The target is a DUF2019 domain-containing protein from Geobacter sp. DSM 9736.

Target sequence: MSDEKVSRLQIRFTAAAKAHHDAIESMDEVRAVSHARLIEGLACSLRQLGDAGHGAVMALLACDEDAVAGMAAVCFIRSHTENSVAILRRLSEKHDLLGFRASVALERWEAGEWGP

Starting minibinder: MMTDEELVQFIRLLVAFPSEPHADYDSDIGEGLSARTLRKVQAFMKQFLKEKGIPLTEAQQELLDRIFDEAIAEAEAAA

Predicted complex (target, then binder):
């Protein structure tokens, strides 16, 4: 396994998260669903790398792009709980689409209603 | 212009995405959300569509309201 594989997963996750957000903002549900499924696969691949993927997950959580940081928080909240909750809490203070979606995610997590 | 199917799919995306990236797009809308949260989502969605200038027909507004009313009723019964 190489740093190149981890880097490609991180780059693809970043692009997919941004594209998913853009699709939601433009009410393009077909593209939004397509990118959500791509994100699922990329998150699964990053989780399966274990320690080798940790640096990429941390970089995604620390990303300046709120769409990327928010998606990473949702995808990795089980393994990176404190960082992810902090991101969702920060985003939920915003009065935009990402802030609203983050507030719903945070409410579900805190209520113990997160899926399996 | 949205079809009814596209509207339902968008509702699913708004309620599912914040929790899980692999959300079941076939499941009942709002499964696992409190009635309070469902009301917030409904209000936000109406505002969002208005700001985007996307007109819903009277039938589509009724469909949206029915979807949320049913989900809210289920959430209240489970509480």
């Amino acid at each position: 396994m190489s740093d190149e594989k981890v880097s490609r997963l991180q780059i693809r996750f970043t692009a997919a998260a941004k594209a998913h957000h853009d699709a939601i903002e433009s009410m393009d549900e077909v593209r939004a669903v397509s990118h959500a499924r791509l994100i699922e696969g990329l998150a699964c691949s990053l989780r399966q790398l274990g320690d080798a993927g940790h640096g990429a997950v941390m970089a995604l959580l620390a990303c300046d792009e709120d769409a990327v940081a928010g998606m990473a928080a949702v995808c990795f909240i089980r393994s990176h709980t404190e960082n992810s909750v902090a991101i969702l809490r920060r985003l939920s203070e915003k009065h935009d689409l990402l802030g609203f979606r983050a507030s719903v995610a945070l409410e579900r997590w805190e209520a113990g209603e997160w899926g399996p | 212009m949205m079809t009814d199917e596209e509207l339902v799919q968008f509702i699913r995306l708004l309620v599912a995405f914040p929790s899980e990236p692999h959300a079941d797009y076939d499941s009942d809308i709002g499964e696992g959300l409190s009635a309070r949260t469902l009301r917030k989502v409904q209000a936000f969605m109406k505002q969002f569509l208005k700001e985007k200038g996307i007109p819903l027909t009277e039938a589509q507004q009724e469909l949206l309201d029915r979807i949320f009313d049913e989900a809210i009723a289920e959430a209240e019964a489970a509480a």

All structures and binding effects here are model predictions, and experiments might show something different.

## Round 1

What do the binder changes E6→D and F44→Y do to the interaction with the target?

Nothing notable: the predicted interaction holds, and the starting design remains the parent. The shorter D6 stops resting against target E29 but keeps a negative charge near it. Y44, in the binder's second helix, meets target L97 and F100 as phenylalanine does, which suggests room for the added hydroxyl.

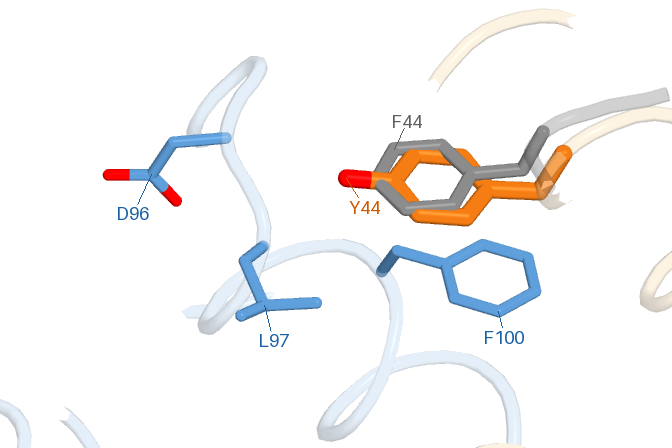
F44→Y beside target D96, L97 and F100, with the old side chain gray, the new one orange and target residues blue. Dashes in these pictures mark polar contacts in a single prediction; the description keeps to bonds found in a majority of the models.

## Round 2

Would you expect L33→M and F48→Y to help the binder engage the target?

No, predicted engagement seems unaffected, so the parent stays. In the binder's loop, M33 lies against target R108 just as leucine does. Y48 keeps target L97 but loses M27, which binder L13 now touches, perhaps making up the difference.

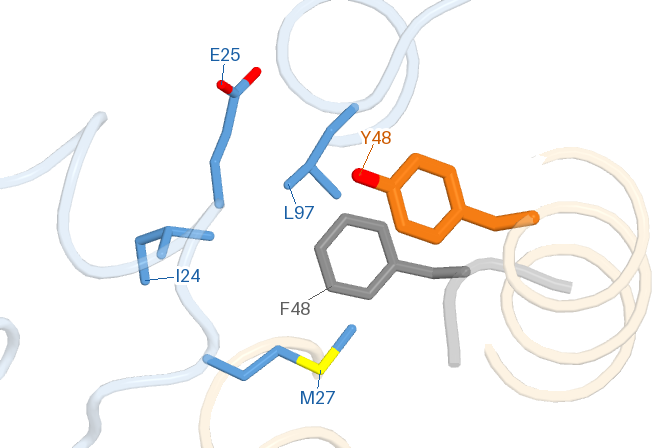
F48→Y with target I24, E25, M27 and L97.

## Round 3

Which binds more strongly, the parent or a variant with E20→R and F48→I?

Neither: they look equivalent in the prediction, and the parent is kept. Binder loop residue 20 gives up its contact with target W114 and only grazes E40 and P116. The smaller I48 loses target M27 and hardly reaches L97. Binder L13 and L14 pick up those nonpolar partners, which may compensate.

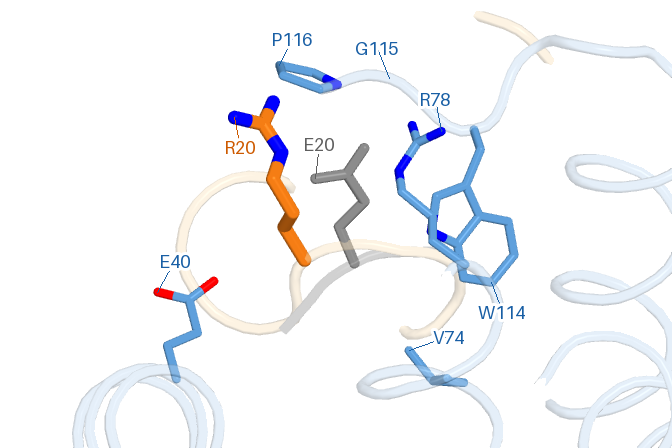
E20→R with target E40, V74, W114 and P116.

## Round 4

With S19→A and T37→V, would the binder hold the target more firmly?

No, about as firmly as before, by prediction, and neither change is kept. Binder loop residue 19 is peripheral in either form. Lacking threonine's hydroxyl, V37 in the second helix loses the hydrogen bond to target E107 and leans on R108 instead of V104. That bond appears dispensable.

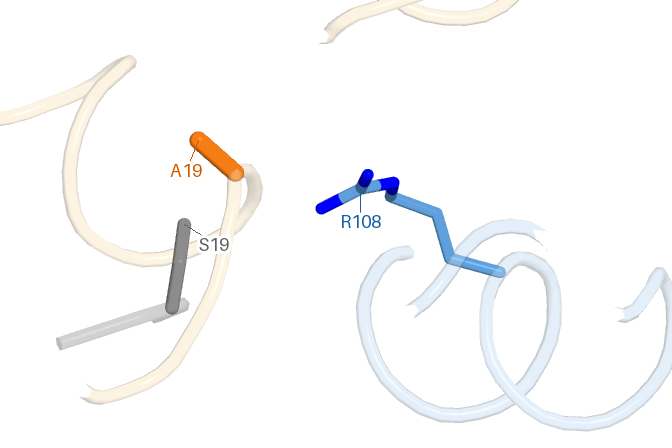
S19→A near target R108, with the old binder laid onto the new pose.

## Round 5

How do P18→V and E20→Y affect the interaction?

They are predicted to tighten it greatly, and this variant becomes the parent. The binder shifts its pose. At the end of its first helix, P18 touches target A105, whereas V18 settles against F100 and V104, nonpolar partners suited to its branched side chain. Binder Y20 leaves target W114 to lie against M71 and hydrogen-bond to the backbone of A36 and E40. Better nonpolar packing plausibly contributes, but neither change can be credited alone.

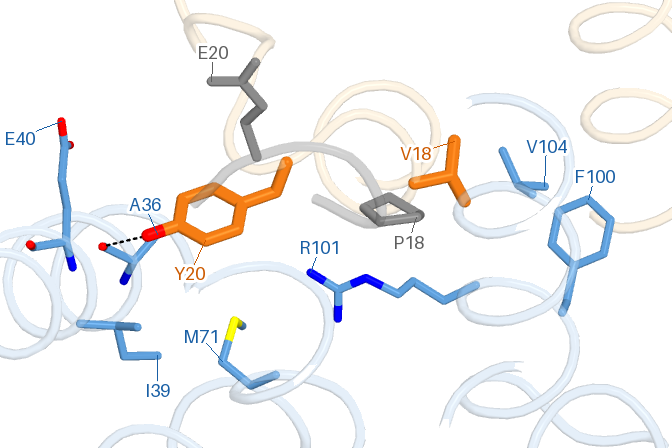
P18→V and E20→Y with target A36, E40, M71, F100 and V104.

## Round 6

Should F17→S and H22→P help the binder engage the target?

Yes, the model shows a clear gain, and both changes pass into the new parent. Binder S17 gives up phenylalanine's contacts with target H20, I24 and L97, but stays against R101 and adds a backbone hydrogen bond to it. In the binder's loop, P22 loses histidine's hydrogen bonds to target W114 and finds no lasting partner.

The benefit may lie with their neighbors: binder V18 gains contact with target R101 and a backbone hydrogen bond to R108, while binder Y20 trades its bonds to target A36 and E40 for contact with V74. A smaller residue and a stiffer loop may let this stretch seat better.

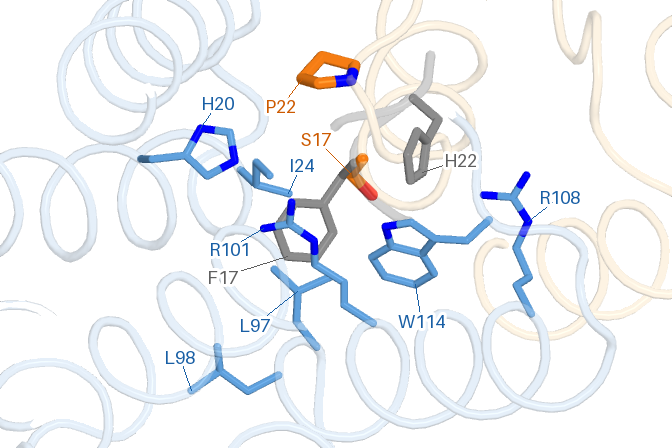
F17→S and H22→P with target H20, I24, L97, R101 and W114.

## Round 7

How does a variant with F44→N and L49→Y rank against the parent?

The parent is predicted to bind far more strongly and is retained. Binder F44 spans target D96, L97 and F100, while the small, polar N44 reaches only F100. Further along the helix, Y49 loses leucine's contact with target M27. Binder V18 and K40 also come away from target F100, so thinner nonpolar packing is a likely cause.

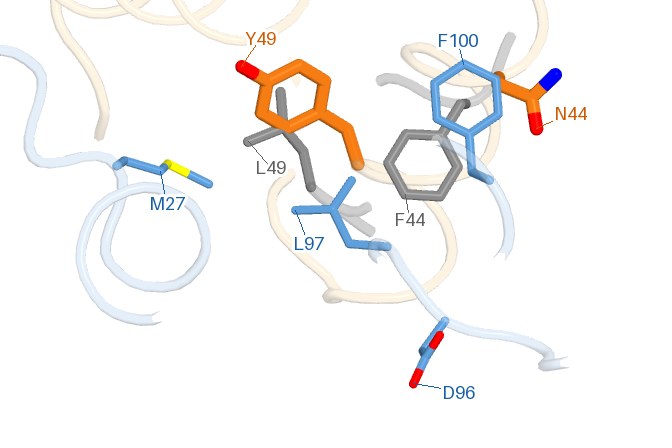
F44→N and L49→Y with target M27, D96, L97 and F100.

## Round 8

Would Q9→E and S34→T give the binder a firmer hold?

No, the computed hold is about the same, and the parent stands. Q9, in the binder's first helix, rests against target E29; E9 instead puts a like charge nearby, with little apparent cost. Binder residue 34 only brushes target E113 as either serine or threonine.

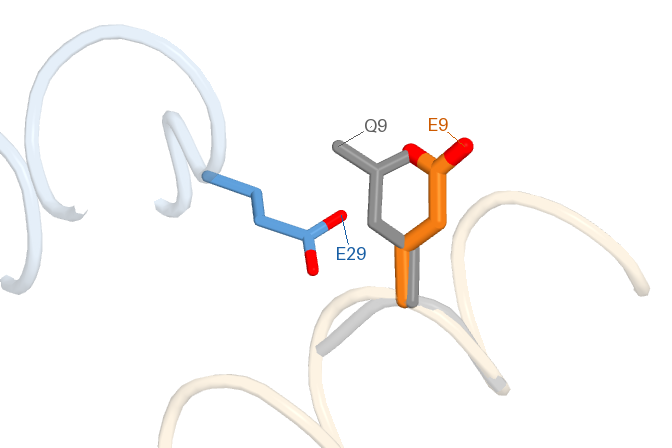
Q9→E beside target E29.

## Round 9

What happens to the interaction with L13→D and Y25→F?

It loosens sharply in the model, so both changes are dropped. From the binder's first helix, L13 nestles among target I24, M27, E29 and A32. D13 retains only E29, a fellow acid, and a charge is probably ill suited to this largely nonpolar patch. Binder loop residue 25 also loses target V33 and just skims R37, so it may share responsibility.

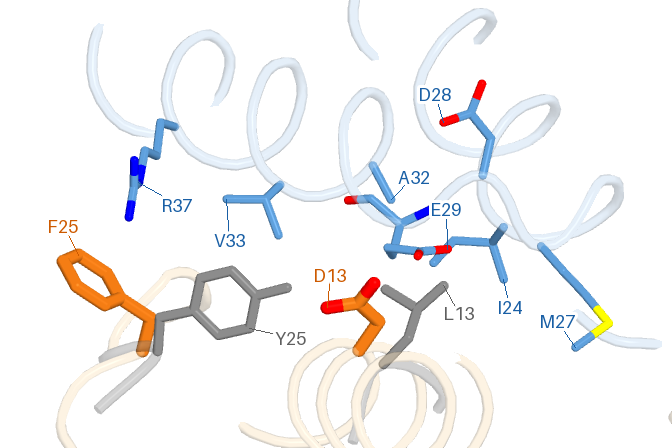
L13→D and Y25→F with target I24, M27, E29, A32, V33 and R37.

## Round 10

Would you expect S17→Q and F44→N to improve engagement?

No, they are predicted to hinder it severely, and the parent stays. Binder Q17 reaches target I24 and still touches R101, but loses the backbone hydrogen bond. Binder N44 again lets go of target D96 and L97. Its presence in both this round and round 7 points to the missing ring, though it is never tested alone.

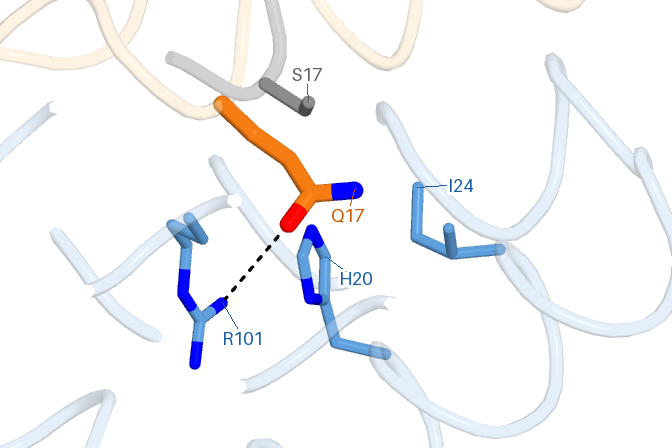
S17→Q with target H20, I24 and R101.

## Round 11

Which ranks as the stronger binder, the parent or a variant with V41→I and I54→L?

The parent is plainly stronger in the prediction and carries on. Binder I41, in the second helix, still meets target F100, and L54, in the following loop, still meets M27. A salt bridge from binder R36 to target E113 disappears, but the contacts do not clearly explain why such conservative changes cost anything.

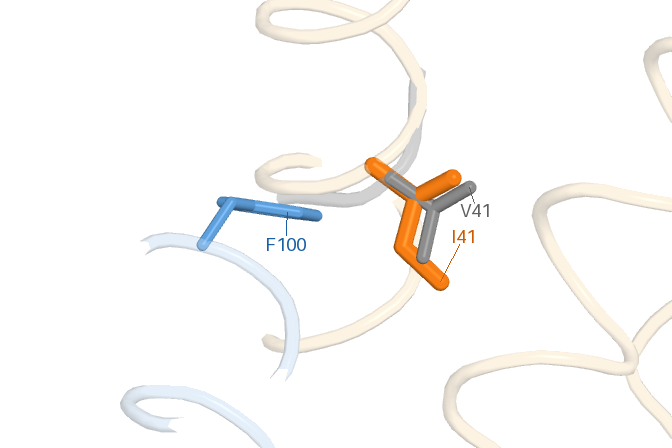
V41→I beside target F100.

## Round 12

Given Y20→T and E62→R, would the binder hold on more firmly?

No, its predicted grip is much as before, and the parent is unchanged. Binder Y20 lies against target V74, C75 and W114, with a backbone hydrogen bond to R108; T20 merely grazes R108. Binder P21 takes over target V74 and binder P22 reaches I39 and M71, so the loop seems able to compensate for the lost ring. Position 62, in the binder's third helix, has no lasting target contact either way.

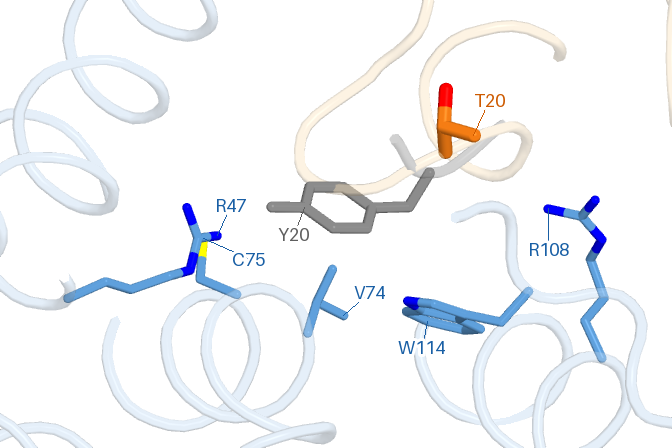
Y20→T with target V74, C75, R108 and W114.

## Round 13

What do Q9→P and S34→E do to the interaction?

Little: the modelled interaction holds, and neither change is adopted. Binder P9 still touches target E29. Binder E34 forms a salt bridge with target R108 but also sits against the like-charged E113, while binder Y20 and L33 lose their links to R108. The gains and losses may cancel.

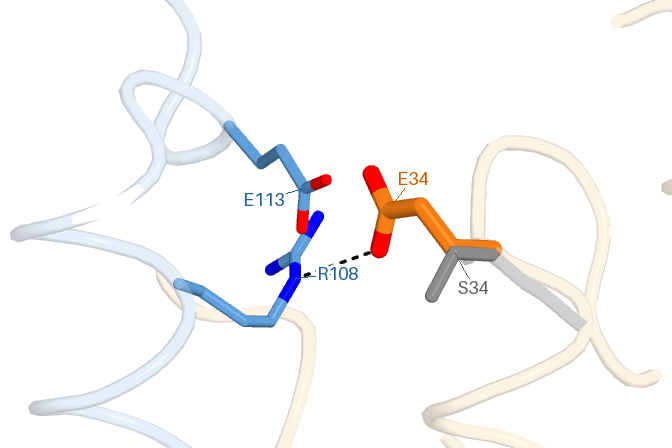
S34→E with target R108 and E113.

## Round 14

Are L14→D and K52→E likely to help engagement?

No, they should hinder it greatly according to the model, so the parent remains. Binder K52, late in the second helix, forms a salt bridge with target E25 and a hydrogen bond to its backbone. Glutamate loses both, as expected of an acid facing an acid. Binder residue 14 is marginal to the interface in either form, but D14 puts a charge near nonpolar target L97 and F100, and neighboring binder L13 loses target I24 and A32.

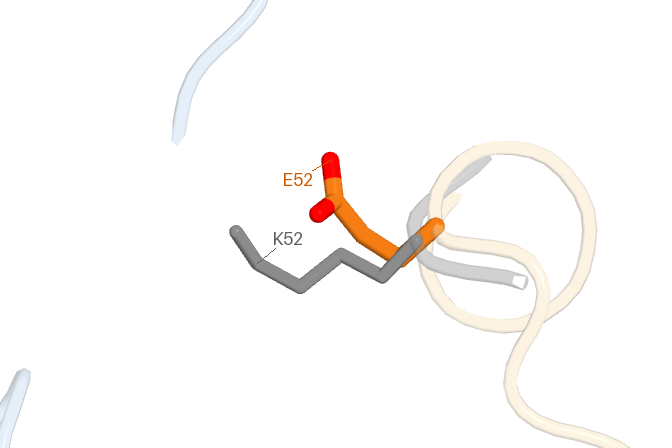
K52→E, with the old binder laid onto the new pose and no target residue close enough to be drawn.

## Round 15

Does the parent or a variant with L14→G and K52→E bind more strongly?

The parent does, by a wide predicted margin, and it is kept. Binder E52 again loses target E25, and G14 loses leucine's light touch on target L97. The repeated charge reversal is a natural suspect. However, both rounds also remove binder L14, and glycine and aspartate can each destabilize a helix.

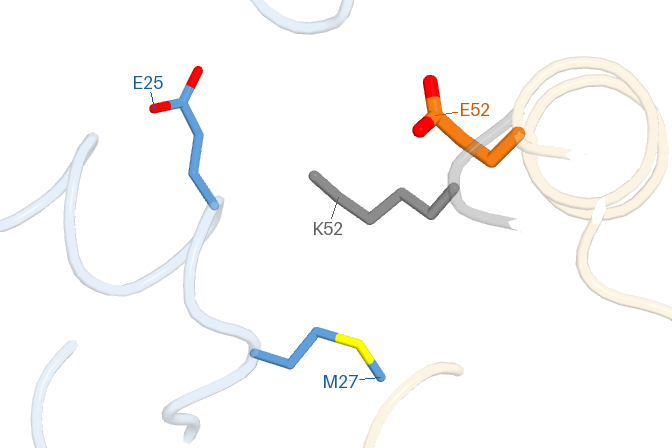
K52→E with target E25 and M27.

## Round 16

With T37→E and F44→W, would the binder's hold be firmer?

No, it is predicted to be much less firm, and both changes are discarded. Unlike the lightly engaged T37, binder E37 rests on target V104 and forms a salt bridge with R108, though it lies close to acidic E113. Binder W44 keeps target L97 and F100 but loses D96, and binder V18 and L33 lose their links to target R108. The bulkier ring or the new charge may disturb the fit.

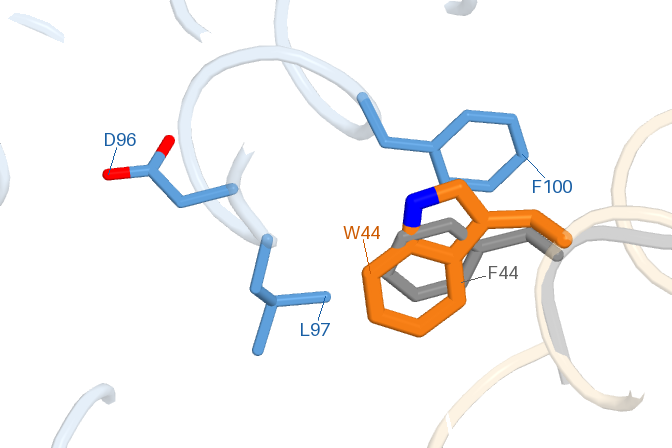
F44→W with target D96, L97 and F100.

## Round 17

How do L13→R and K52→I alter the interaction?

They loosen it greatly in the prediction, leaving the parent in place. Binder R13 touches target M27 and hydrogen-bonds to its backbone, but abandons I24, E29 and A32. Binder I52 has no charged group to pair with target E25 and loses that contact. Both losses echo earlier rounds, though their separate costs are unknown.

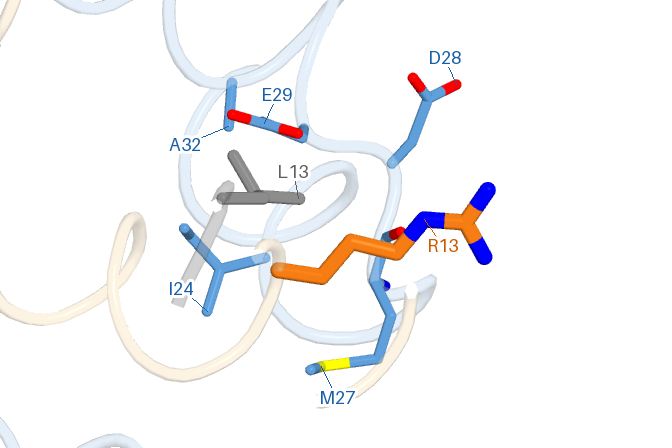
L13→R with target I24, M27, E29 and A32.

## The best design and what the target wants

The best design comes from round 6. It carries F17→S, P18→V, E20→Y and H22→P, and is predicted to bind far better than the start.

Final sequence: MMTDEELVQFIRLLVASVSYPPADYDSDIGEGLSARTLRKVQAFMKQFLKEKGIPLTEAQQELLDRIFDEAIAEAEAAA

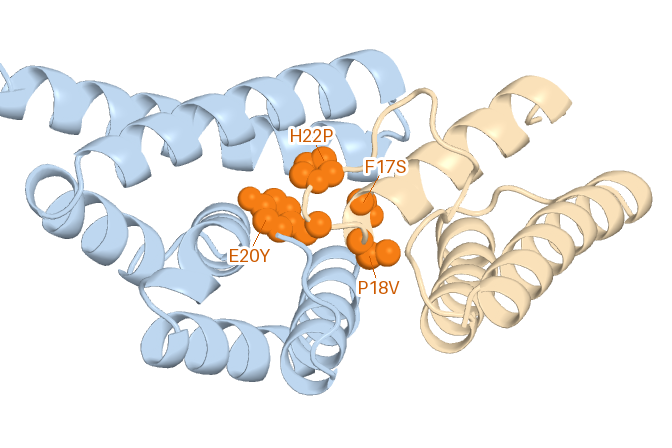
The whole final complex, with the target pale blue, the binder pale orange and side chains that differ from the start as orange spheres.

The predictions favor nonpolar cover for two target patches. Around target I24, M27 and A32, they favor leucine at binder 13, with binder M2, F10, F48, L49 and I54 also gathering around M27. Around target L97, F100 and V104, they favor valine at binder 18 and 41, and phenylalanine at 44, where tyrosine is tolerated in the starting design.

Among polar contacts, they favor lysine at binder 52 facing target E25, and the best design also pairs binder R36 and K40 with target E107. Serine at binder 17 and proline at 22 are favored together, accompanying backbone hydrogen bonds to target R101 and R108. Binder positions 9, 20 and 34 look more forgiving.

Because changes come in pairs, the cautions are inferences. The predictions argue against charge at binder 13, aspartate or glycine at 14, asparagine or tryptophan at 44, and loss of the positive charge at 52. They also give no reason to add an acid at binder 34 or 37 to reach target R108, since it ends up beside target E113 as well.